Nanobody substitutions at the surface of a DUF3888 protein

A loop proline, met by leucine and aromatic side chains of the starting nanobody, marks the site on this target, a DUF3888 domain-containing protein from Thermoactinomycetaceae. The structures and every effect on binding described here are computed by a predictive model, not measured.

Target sequence: MKHKFILYILCCLMLFTTTGFSHPSQIPNQEYLHERALIGTLSPSIYNAIAGYYGSTKLFDSEKMISVEQSPAGSNIYIVKVQVTTFEGPQNPPYGIETVTLRVGFQGITVINFQHRDKA

Starting nanobody: QLQLVESGGGLVQPGGSLRLSCEASGFIFIESNFGWYRQAPGKQRELVAYILSFGQTWYADSVKGRFTISRDNAKNTVYLQMNSLRPEDTAIYYCAKIPSADDPNKKNYWGKGTPVTVSS

A model of the two together, with the target as the first chain:
């Protein structure tokens, strides 16, 4: 009881201080750096999936890690979803919202699903 | 607090080369997109190259094959290598931080500019 209460207090203080210290010119934390590194590693697969959908290369940014899950549970096979925004030329419409689902495991990276929607 | 400082401009003969530098501060550099614009006397400012946070690049047709944009994330610096310079490249060159495609505020942040003159 008391140890769990102390753990929650320390956890809240850590989150509070980190949030307060990470004001708008933020210093990236390790979780963020891990996500950026993963997105960077997946980028060739994401790039190729987008090119396959459009029939030509497209620029994109605004990368978001949507989810990382084991499948099956308890395995070393990870299903990763990344969302990006595609655009024409230098940040010009039309914009696309592309959700790429990748299987990541010991044998490599495979795109297993691609969903597109137009950004209004 | 947000700052872009250009350097490396000057006078050069046709066919010569220059390397422009842009040191950024007050941004989270690894998340930021940057571009080089130029403005010749009596003309509108035009984008000549830009580089996305993960390193994708874009070039205006008038500079493709002659100009190379790059970034050094360790130095918070963006470069423009300009080769095979022509008199029509004469302009004030501006570094800009360009918002991401999903940013609701599409306002660039501008440097002060560095002049480039290509003349015999």
């Amino acid at each position: 009881m008391k140890h769990k209460f102390i753990l929650y207090i320390l956890c809240c203080l850590m989150l509070f201080t980190t949030t307060g210290f990470s004001h708008p010119s933020q210093i990236p934390n390790q979780e963020y750096l891990h996500e950026r590194a993963l997105i960077g590693t997946l980028s060739p697969s994401i790039y190729n999936a987008i090119a396959g959908y459009y029939g030509s290369t497209k620029l994109f940014d605004s990368e978001k890690m949507i989810s990382v899950e084991q499948s099956p549970a308890g395995s070393n096979i990870y299903i990763v979803k990344v969302q990006v925004t595609t655009f024409e030329g230098p940040q010009n419409p039309p914009y696309g919202i592309e959700t790429v689902t990748l299987r990541v495991g010991f044998q490599g990276i495979t795109v297993i699903n691609f969903q597109h929607r137009d950004k209004a | 607090q947000l700052q872009l400082v250009e350097s490396g401009g000057g006078l050069v003969q046709p066919g010569g080369s220059l390397r422009l530098s842009c040191e950024a501060s007050g941004f989270i550099f690894i998340e930021s997109n940057f571009g080089w614009y130029r403005q010749a006397p009596g003309k509108q400012r035009e984008l000549v190259a830009y580089i996305l946070s993960f390193g994708q690049t874009w070039y205006a047709d008038s500079v493709k094959g002659r100009f190379t944009i790059s970034r050094d994330n360790a130095k918070n610096t963006v470069y423009l290598q300009m080769n095979s310079l022509r008199p029509e490249d004469t302009a004030i060159y501006y570094c800009a931080k360009i918002p991401s495609a999903d940013d609701p505020n599409k306002k660039n942040y501008w440097g002060k500019g560095t002049p480039v003159t290509v003349s015999s």

Residues are numbered sequentially along each chain, not by an antibody scheme. The proline is target P90, and the site also takes in the loop from L59 to E63 and a helical stretch bearing Y32, R36, I39 and G40. Each trial makes substitutions in the incumbent, the best binder design so far.

1. With I28L in CDR1 and L52H in CDR2, the modelled interface is about as good as before, and the starting design stays. Binder residue 28 no longer rests on target Q26. The histidine exchanges leucine's hydrophobic contacts with target L59 and F87 for contact with D61 and a hydrogen bond to E63. The pose also shifts, and the gains and losses seem to cancel.

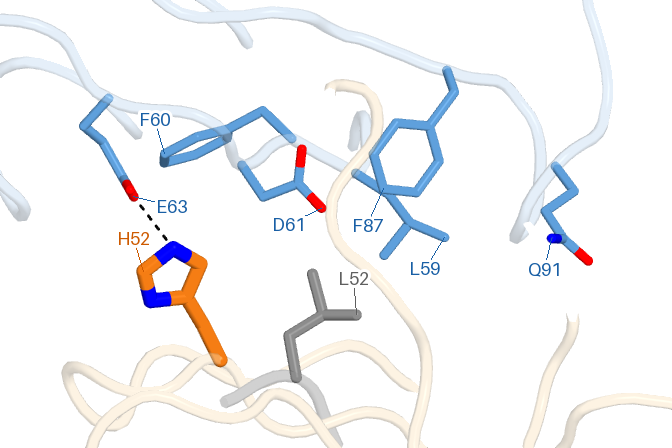
Binder L52H, with the old side chain in gray, the new one in orange and target residues including L59, D61, E63 and F87 in blue. Each close-up shows one of several predicted models, with close polar atoms joined by dashes; a bond that most other predictions lack is treated as absent in the text.

2. L52W alone gives a poorer predicted binder and is dropped. The tryptophan lies against target F60 and hydrogen-bonds to its backbone, but gives up L59 and F87. Backbone hydrogen bonds to target R36 and Q91 also go, while one to S62 appears. The indole may be too bulky to sit where leucine does.

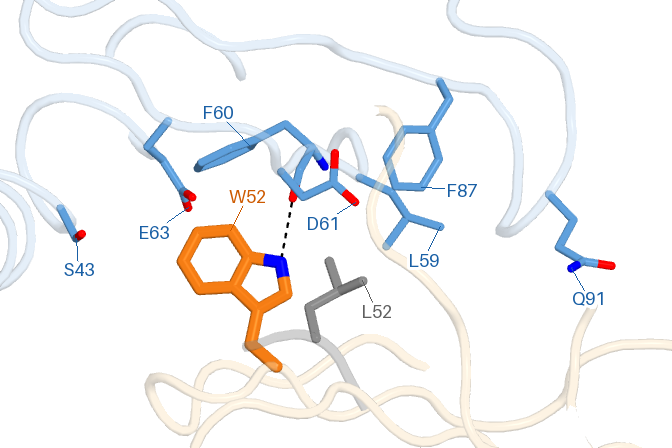
Binder L52W among target L59, F60, D61, E63 and F87.

3. E31R, in CDR1, is computed to be about neutral and is not kept. Glutamate both leans on target Y32 and hydrogen-bonds to it, whereas arginine retains only the packing. That a charge reversal passes so quietly suggests that neither the charge nor the hydrogen bond matters much here.

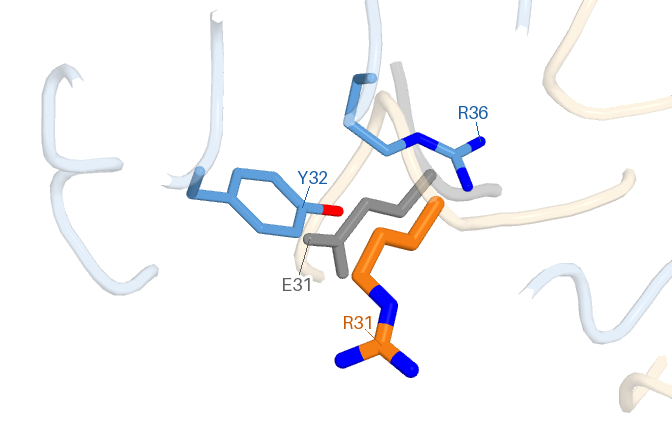
Binder E31R beside target Y32 and R36.

4. L52K leaves predicted binding much the same, so the incumbent stands. Lysine trades the contacts with target L59 and F87 for a salt bridge to E63, contact with D61 and a hydrogen bond to the F60 backbone. Position 52 lies between hydrophobic and acidic target residues, and engaging the acids, as histidine also does, may make up for the lost packing.

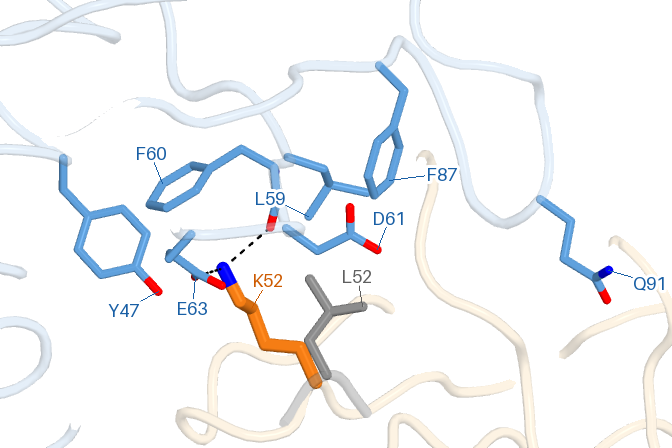
Binder L52K with target L59, F60, D61, E63 and F87.

5. The modelled interface deteriorates with D102Y in CDR3, and aspartate is retained. The backbone hydrogen bond to target S62 survives, but the packing on S62 and the salt bridge to K64 do not. The ring instead meets target I97 and K119, which appears a poor exchange for an acid close to lysines.

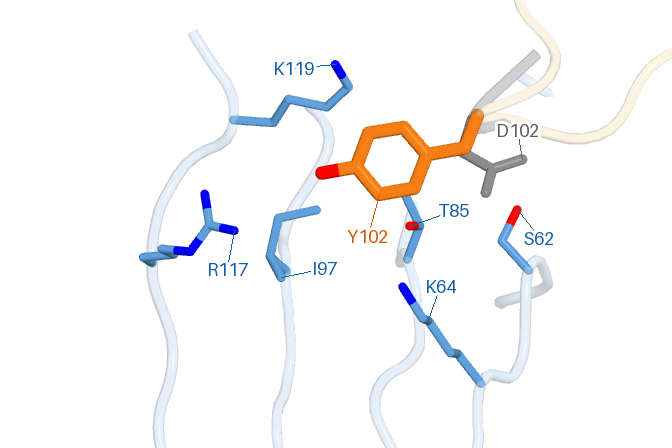
Binder D102Y near target S62, K64, I97 and K119.

6. G26A in CDR1 together with D102A makes a far poorer predicted binder, and both are discarded. The variant cannot be placed reliably on the target, so it has no contacts to interpret. In the incumbent, G26 makes no lasting contact while D102 engages target S62 and K64. Losing the acid is a plausible cause, but the two substitutions are not separated.

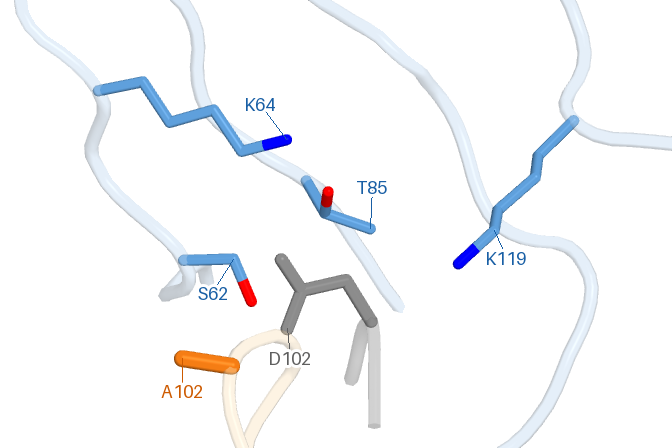
Binder D102A, laid onto the earlier design's pose, with target S62, K64, T85 and K119.

7. Pairing I28T with the CDR3 substitution S100G makes little computed difference, and neither is adopted. Threonine lets go of target Q26. Serine 100 only grazes target D61, S62 and Q91, and glycine still grazes the first two. Either these side chains contribute little, or new contacts from binder Y50 to target L59 and binder I98 to target Q91 compensate.

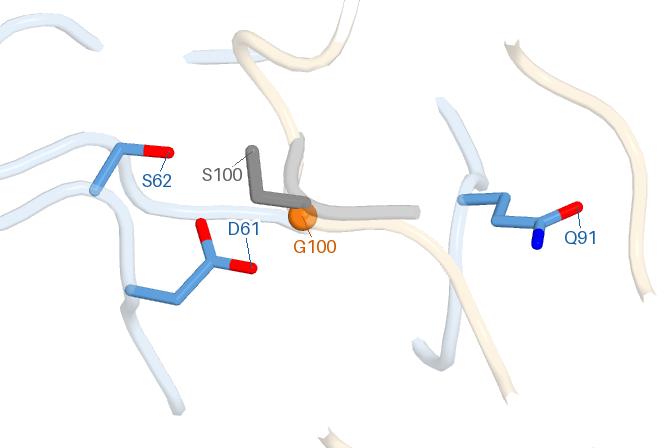
Binder S100G next to target D61, S62 and Q91.

8. E31D with Y50I in CDR2 is computed to be favorable, and this design becomes the incumbent. Aspartate keeps both interactions with target Y32. Isoleucine stays against target P90 but cannot make tyrosine's hydrogen bond to the G89 backbone. Nearby, the backbone hydrogen bond to target Q91 passes from binder A101 to P99, and binder L52 eases off target F87. A smaller residue at 50 may let the loops settle differently, though neither substitution can be credited alone.

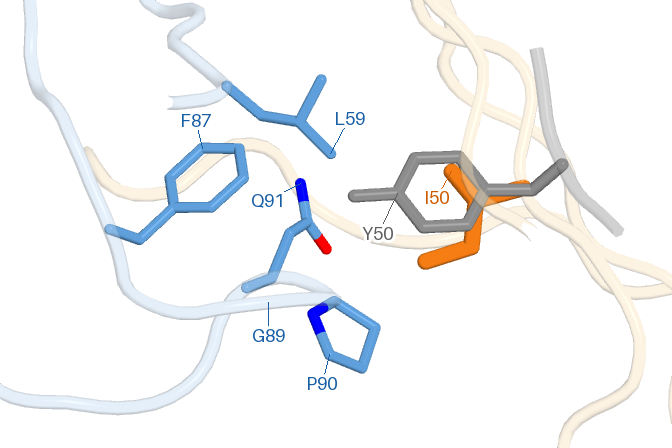
Binder Y50I with target L59, F87, G89, P90 and Q91.

9. N33R, in CDR1, yields a comparable predicted binder and is not carried forward. Asparagine hydrogen-bonds to target D61, while arginine simply lies against it, without the salt bridge that the opposite charges might suggest. Binder D102 also loses its backbone hydrogen bond to target S62.

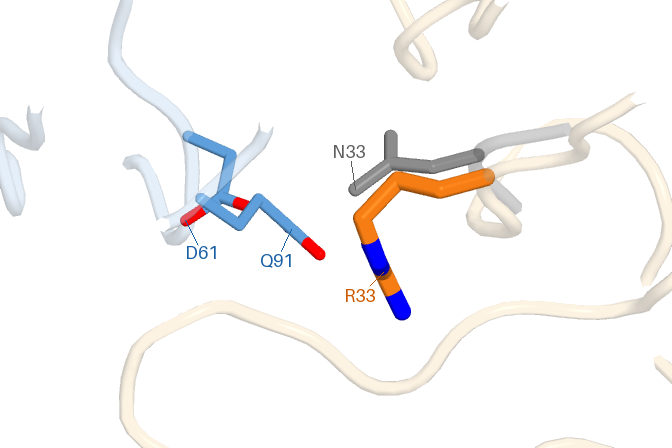
Binder N33R beside target D61 and Q91.

10. F54W, in CDR2, is computed to be unfavorable, so phenylalanine stays. Its ring covers R36, I39 and G40 on the target helix, along with E63. Tryptophan keeps R36 and G40 and hydrogen-bonds to E63, but misses I39. Binder Q56 also parts from target L59 and F60, and binder W58 from target G89, which suggests that the larger ring displaces the rest of CDR2.

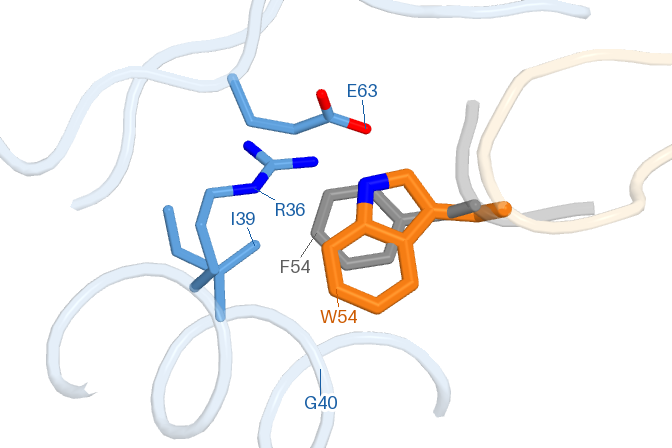
Binder F54W with target R36, I39, G40 and E63.

11. The reversion I50Y combined with L52G is a poorer predicted binder and is set aside. Tyrosine meets target P90 as isoleucine does, while glycine loses leucine's light touch on target L59, F60, F87 and Q91. Binder Y37 and N108 gain hydrogen bonds to target Q91, but binder P99 loses its own. The returning ring, the gap at 52 or both could be responsible.

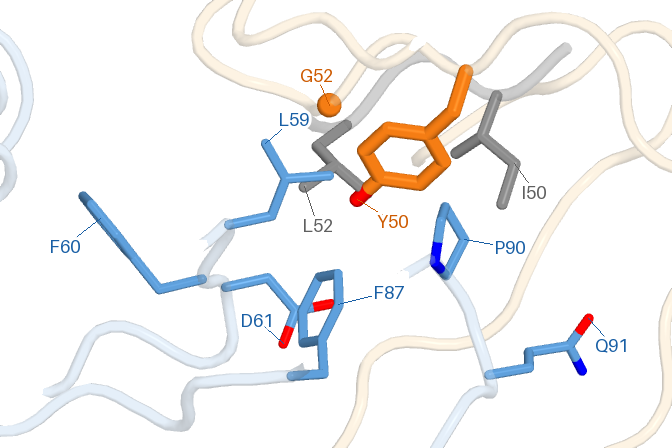
Binder I50Y and L52G among target L59, F60, F87, P90 and Q91.

12. With F54L and S100I, the modelled interface holds about level, and the incumbent is unchanged. Leucine keeps target E63 but no longer reaches R36, I39 or G40. Isoleucine sits firmly against target D61 and S62, which serine only brushes. A loss at the helix may be offset by a gain at the loop, or both effects may be small.

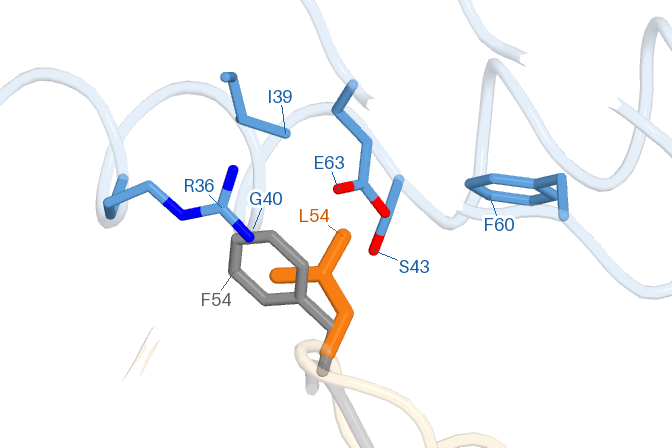
Binder F54L near target R36, I39, G40, F60 and E63.

13. The modelled interface improves with N33I and I50M, and both enter the incumbent. Isoleucine replaces the hydrogen bond to target D61 with packing, and methionine extends from target P90 to Q91. Binder L52 regains target F87, while binder Q56 picks up target Y47 and loses its hydrogen bond to the F60 backbone. Flexible methionine may follow the proline loop more closely, but the gain belongs to the pair.

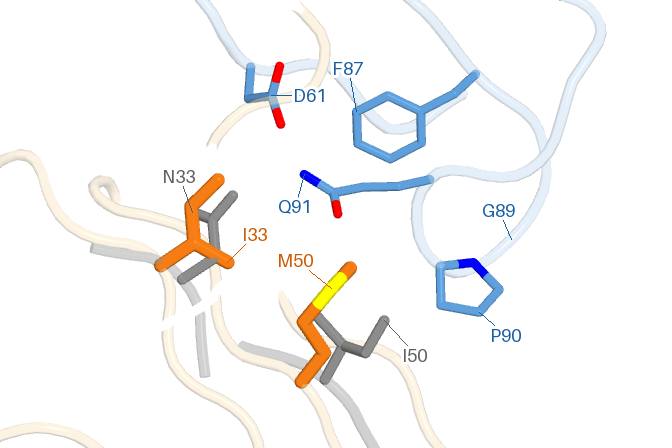
Binder I50M and N33I with target D61, F87, G89, P90 and Q91.

14. L52I is computed to be strongly unfavorable and is rejected. Leucine nestles against target L59 and F87, whereas isoleucine only skims these, Y47 and F60. Binder A101 loses target F87 too. Branching next to the backbone may hold the side chain off this patch without supplying the polar contacts of histidine or lysine, though the contacts hardly explain so large a drop.

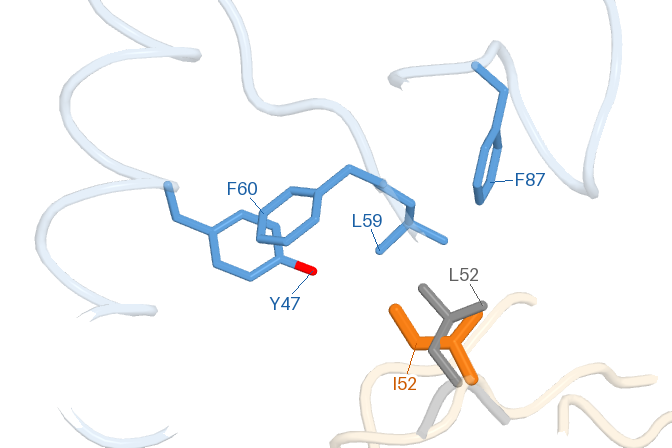
Binder L52I among target Y47, L59, F60 and F87.

15. A101V, in CDR3, gives a better predicted binder, which takes over as the incumbent. Alanine touches target T85 and F87, and valine adds D61, Q91 and Y95. Its backbone still hydrogen-bonds to target D61 and switches from K119 to S62, while binder S100 closes onto target D61. The extra methyl groups probably fill spare room between the target's loops.

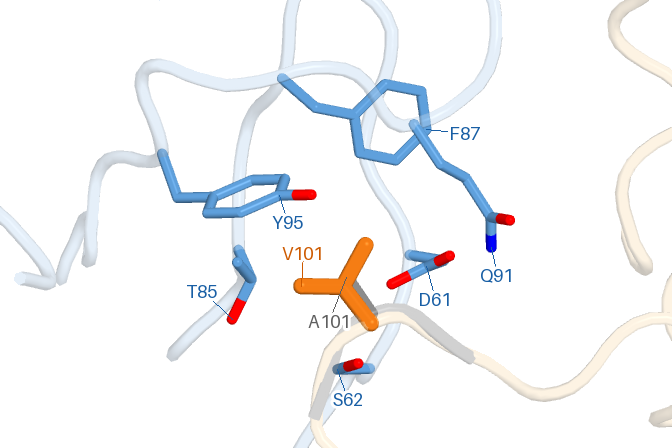
Binder A101V with target D61, S62, T85, F87, Q91 and Y95.

16. Under D31P and F54S the modelled interface deteriorates, and neither is kept. Proline has none of aspartate's contact with target Y32. Serine touches target F60 in place of R36, I39, G40 and E63, and binder S53 moves its hydrogen bond from target R36 to E63. Both substitutions take contacts away from the helix, a loss that new hydrogen bonds from binder Q56 to the target backbone apparently cannot repay.

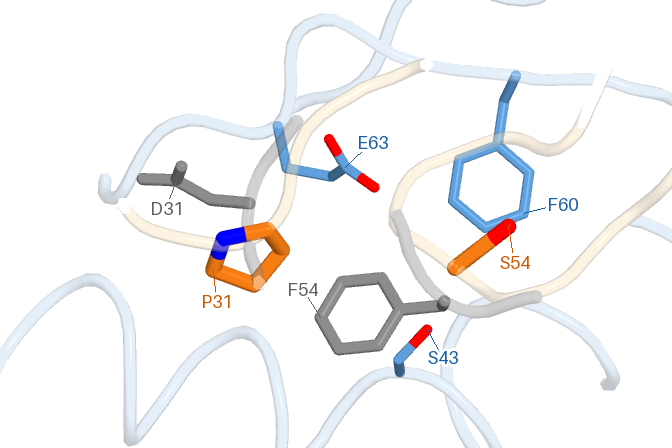
Binder F54S and D31P, with the old binder laid onto the new pose, near target S43, F60 and E63.

17. M50Y on its own is a poorer predicted binder, so methionine remains. Tyrosine reaches the same target residues, P90 and Q91, but binder L52 loses target F87 and binder V101 loses target Q91. The rigid ring seems to cost its neighbors their fit, in keeping with trials 8 and 11.

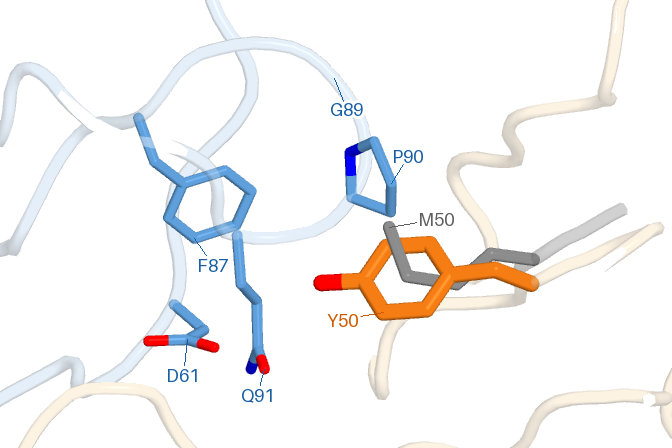
Binder M50Y beside target F87, G89, P90 and Q91.

18. G26Y with P99L in CDR3 is computed to be highly unfavorable, and the incumbent stays. Tyrosine makes only glancing contact with target Q26. Leucine leaves the interface, removing the backbone hydrogen bond from position 99 to target Q91. Other contacts rearrange, with binder M50 moving from target Q91 to F87 and binder S100 leaving target D61. Proline may hold CDR3 in shape, although its role is not isolated.

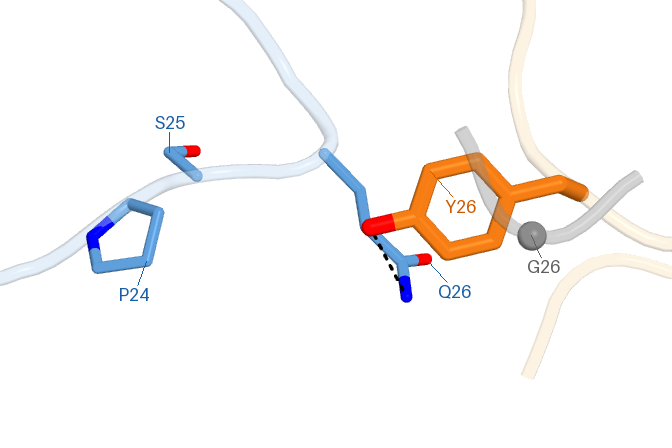
Binder G26Y near target P24, S25 and Q26.

19. S53D and W58T, both in CDR2, produce a much poorer predicted binder and are not adopted. Aspartate turns serine's hydrogen bond with target R36 into a salt bridge, but also brings a negative charge close to target E63. Threonine touches target L59 and leaves G89 and P90, which tryptophan covers. Repulsion and lost aromatic packing may each contribute.

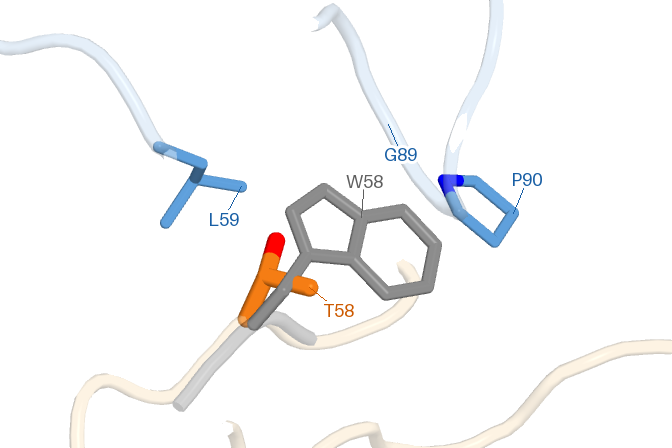
Binder W58T with target L59, G89 and P90.

The best design overall is the incumbent from trial 15, which differs from the start by E31D, N33I, Y50M and A101V. It is a far better predicted binder than the starting nanobody, and its interface is modelled with confidence.

Final nanobody: QLQLVESGGGLVQPGGSLRLSCEASGFIFIDSIFGWYRQAPGKQRELVAMILSFGQTWYADSVKGRFTISRDNAKNTVYLQMNSLRPEDTAIYYCAKIPSVDDPNKKNYWGKGTPVTVSS

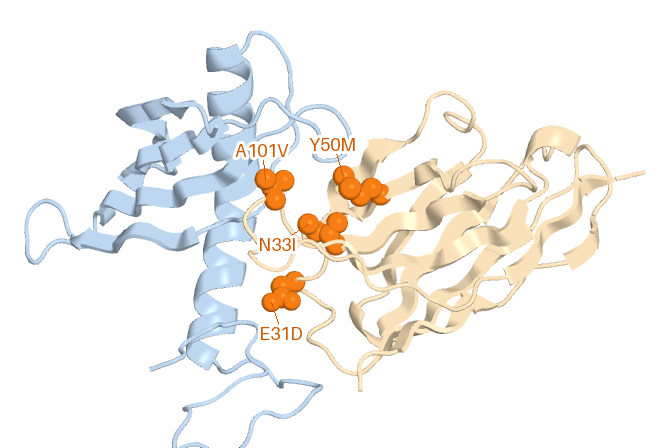
The whole final complex, with the target in pale blue, the binder in pale orange and the side chains that differ from the start as orange spheres.

Against this target, the predictions favor nonpolar side chains of moderate size facing the loops that bear D61 and P90. Valine at binder position 101, against target T85, F87 and Y95, is the one gain traced to a single substitution. Methionine at 50 suits target P90 and Q91 better than tyrosine, and is favored together with isoleucine at 33. Leucine at 52 fits target L59 and F87, although lysine or histidine reaching target E63 is tolerated in the starting background.

Around this core, the favored design keeps F54 on the target helix, S53 bonded to target R36, W58 over target G89 and P90, P99 beside target Q91, and an acid at 102 near target K64 or K119. The support for binder S53, W58 and P99 comes only from paired substitutions. Binder positions 28 and 100 appear permissive, and 31 accepts either charge against target Y32.

The predictions argue against tryptophan at 52 or 54, isoleucine at 52, and tyrosine at 50 or 102. With less certainty, they also disfavor very small residues at 52, 54 or 102, proline at 31, and an acid at 53, where it would sit next to target E63.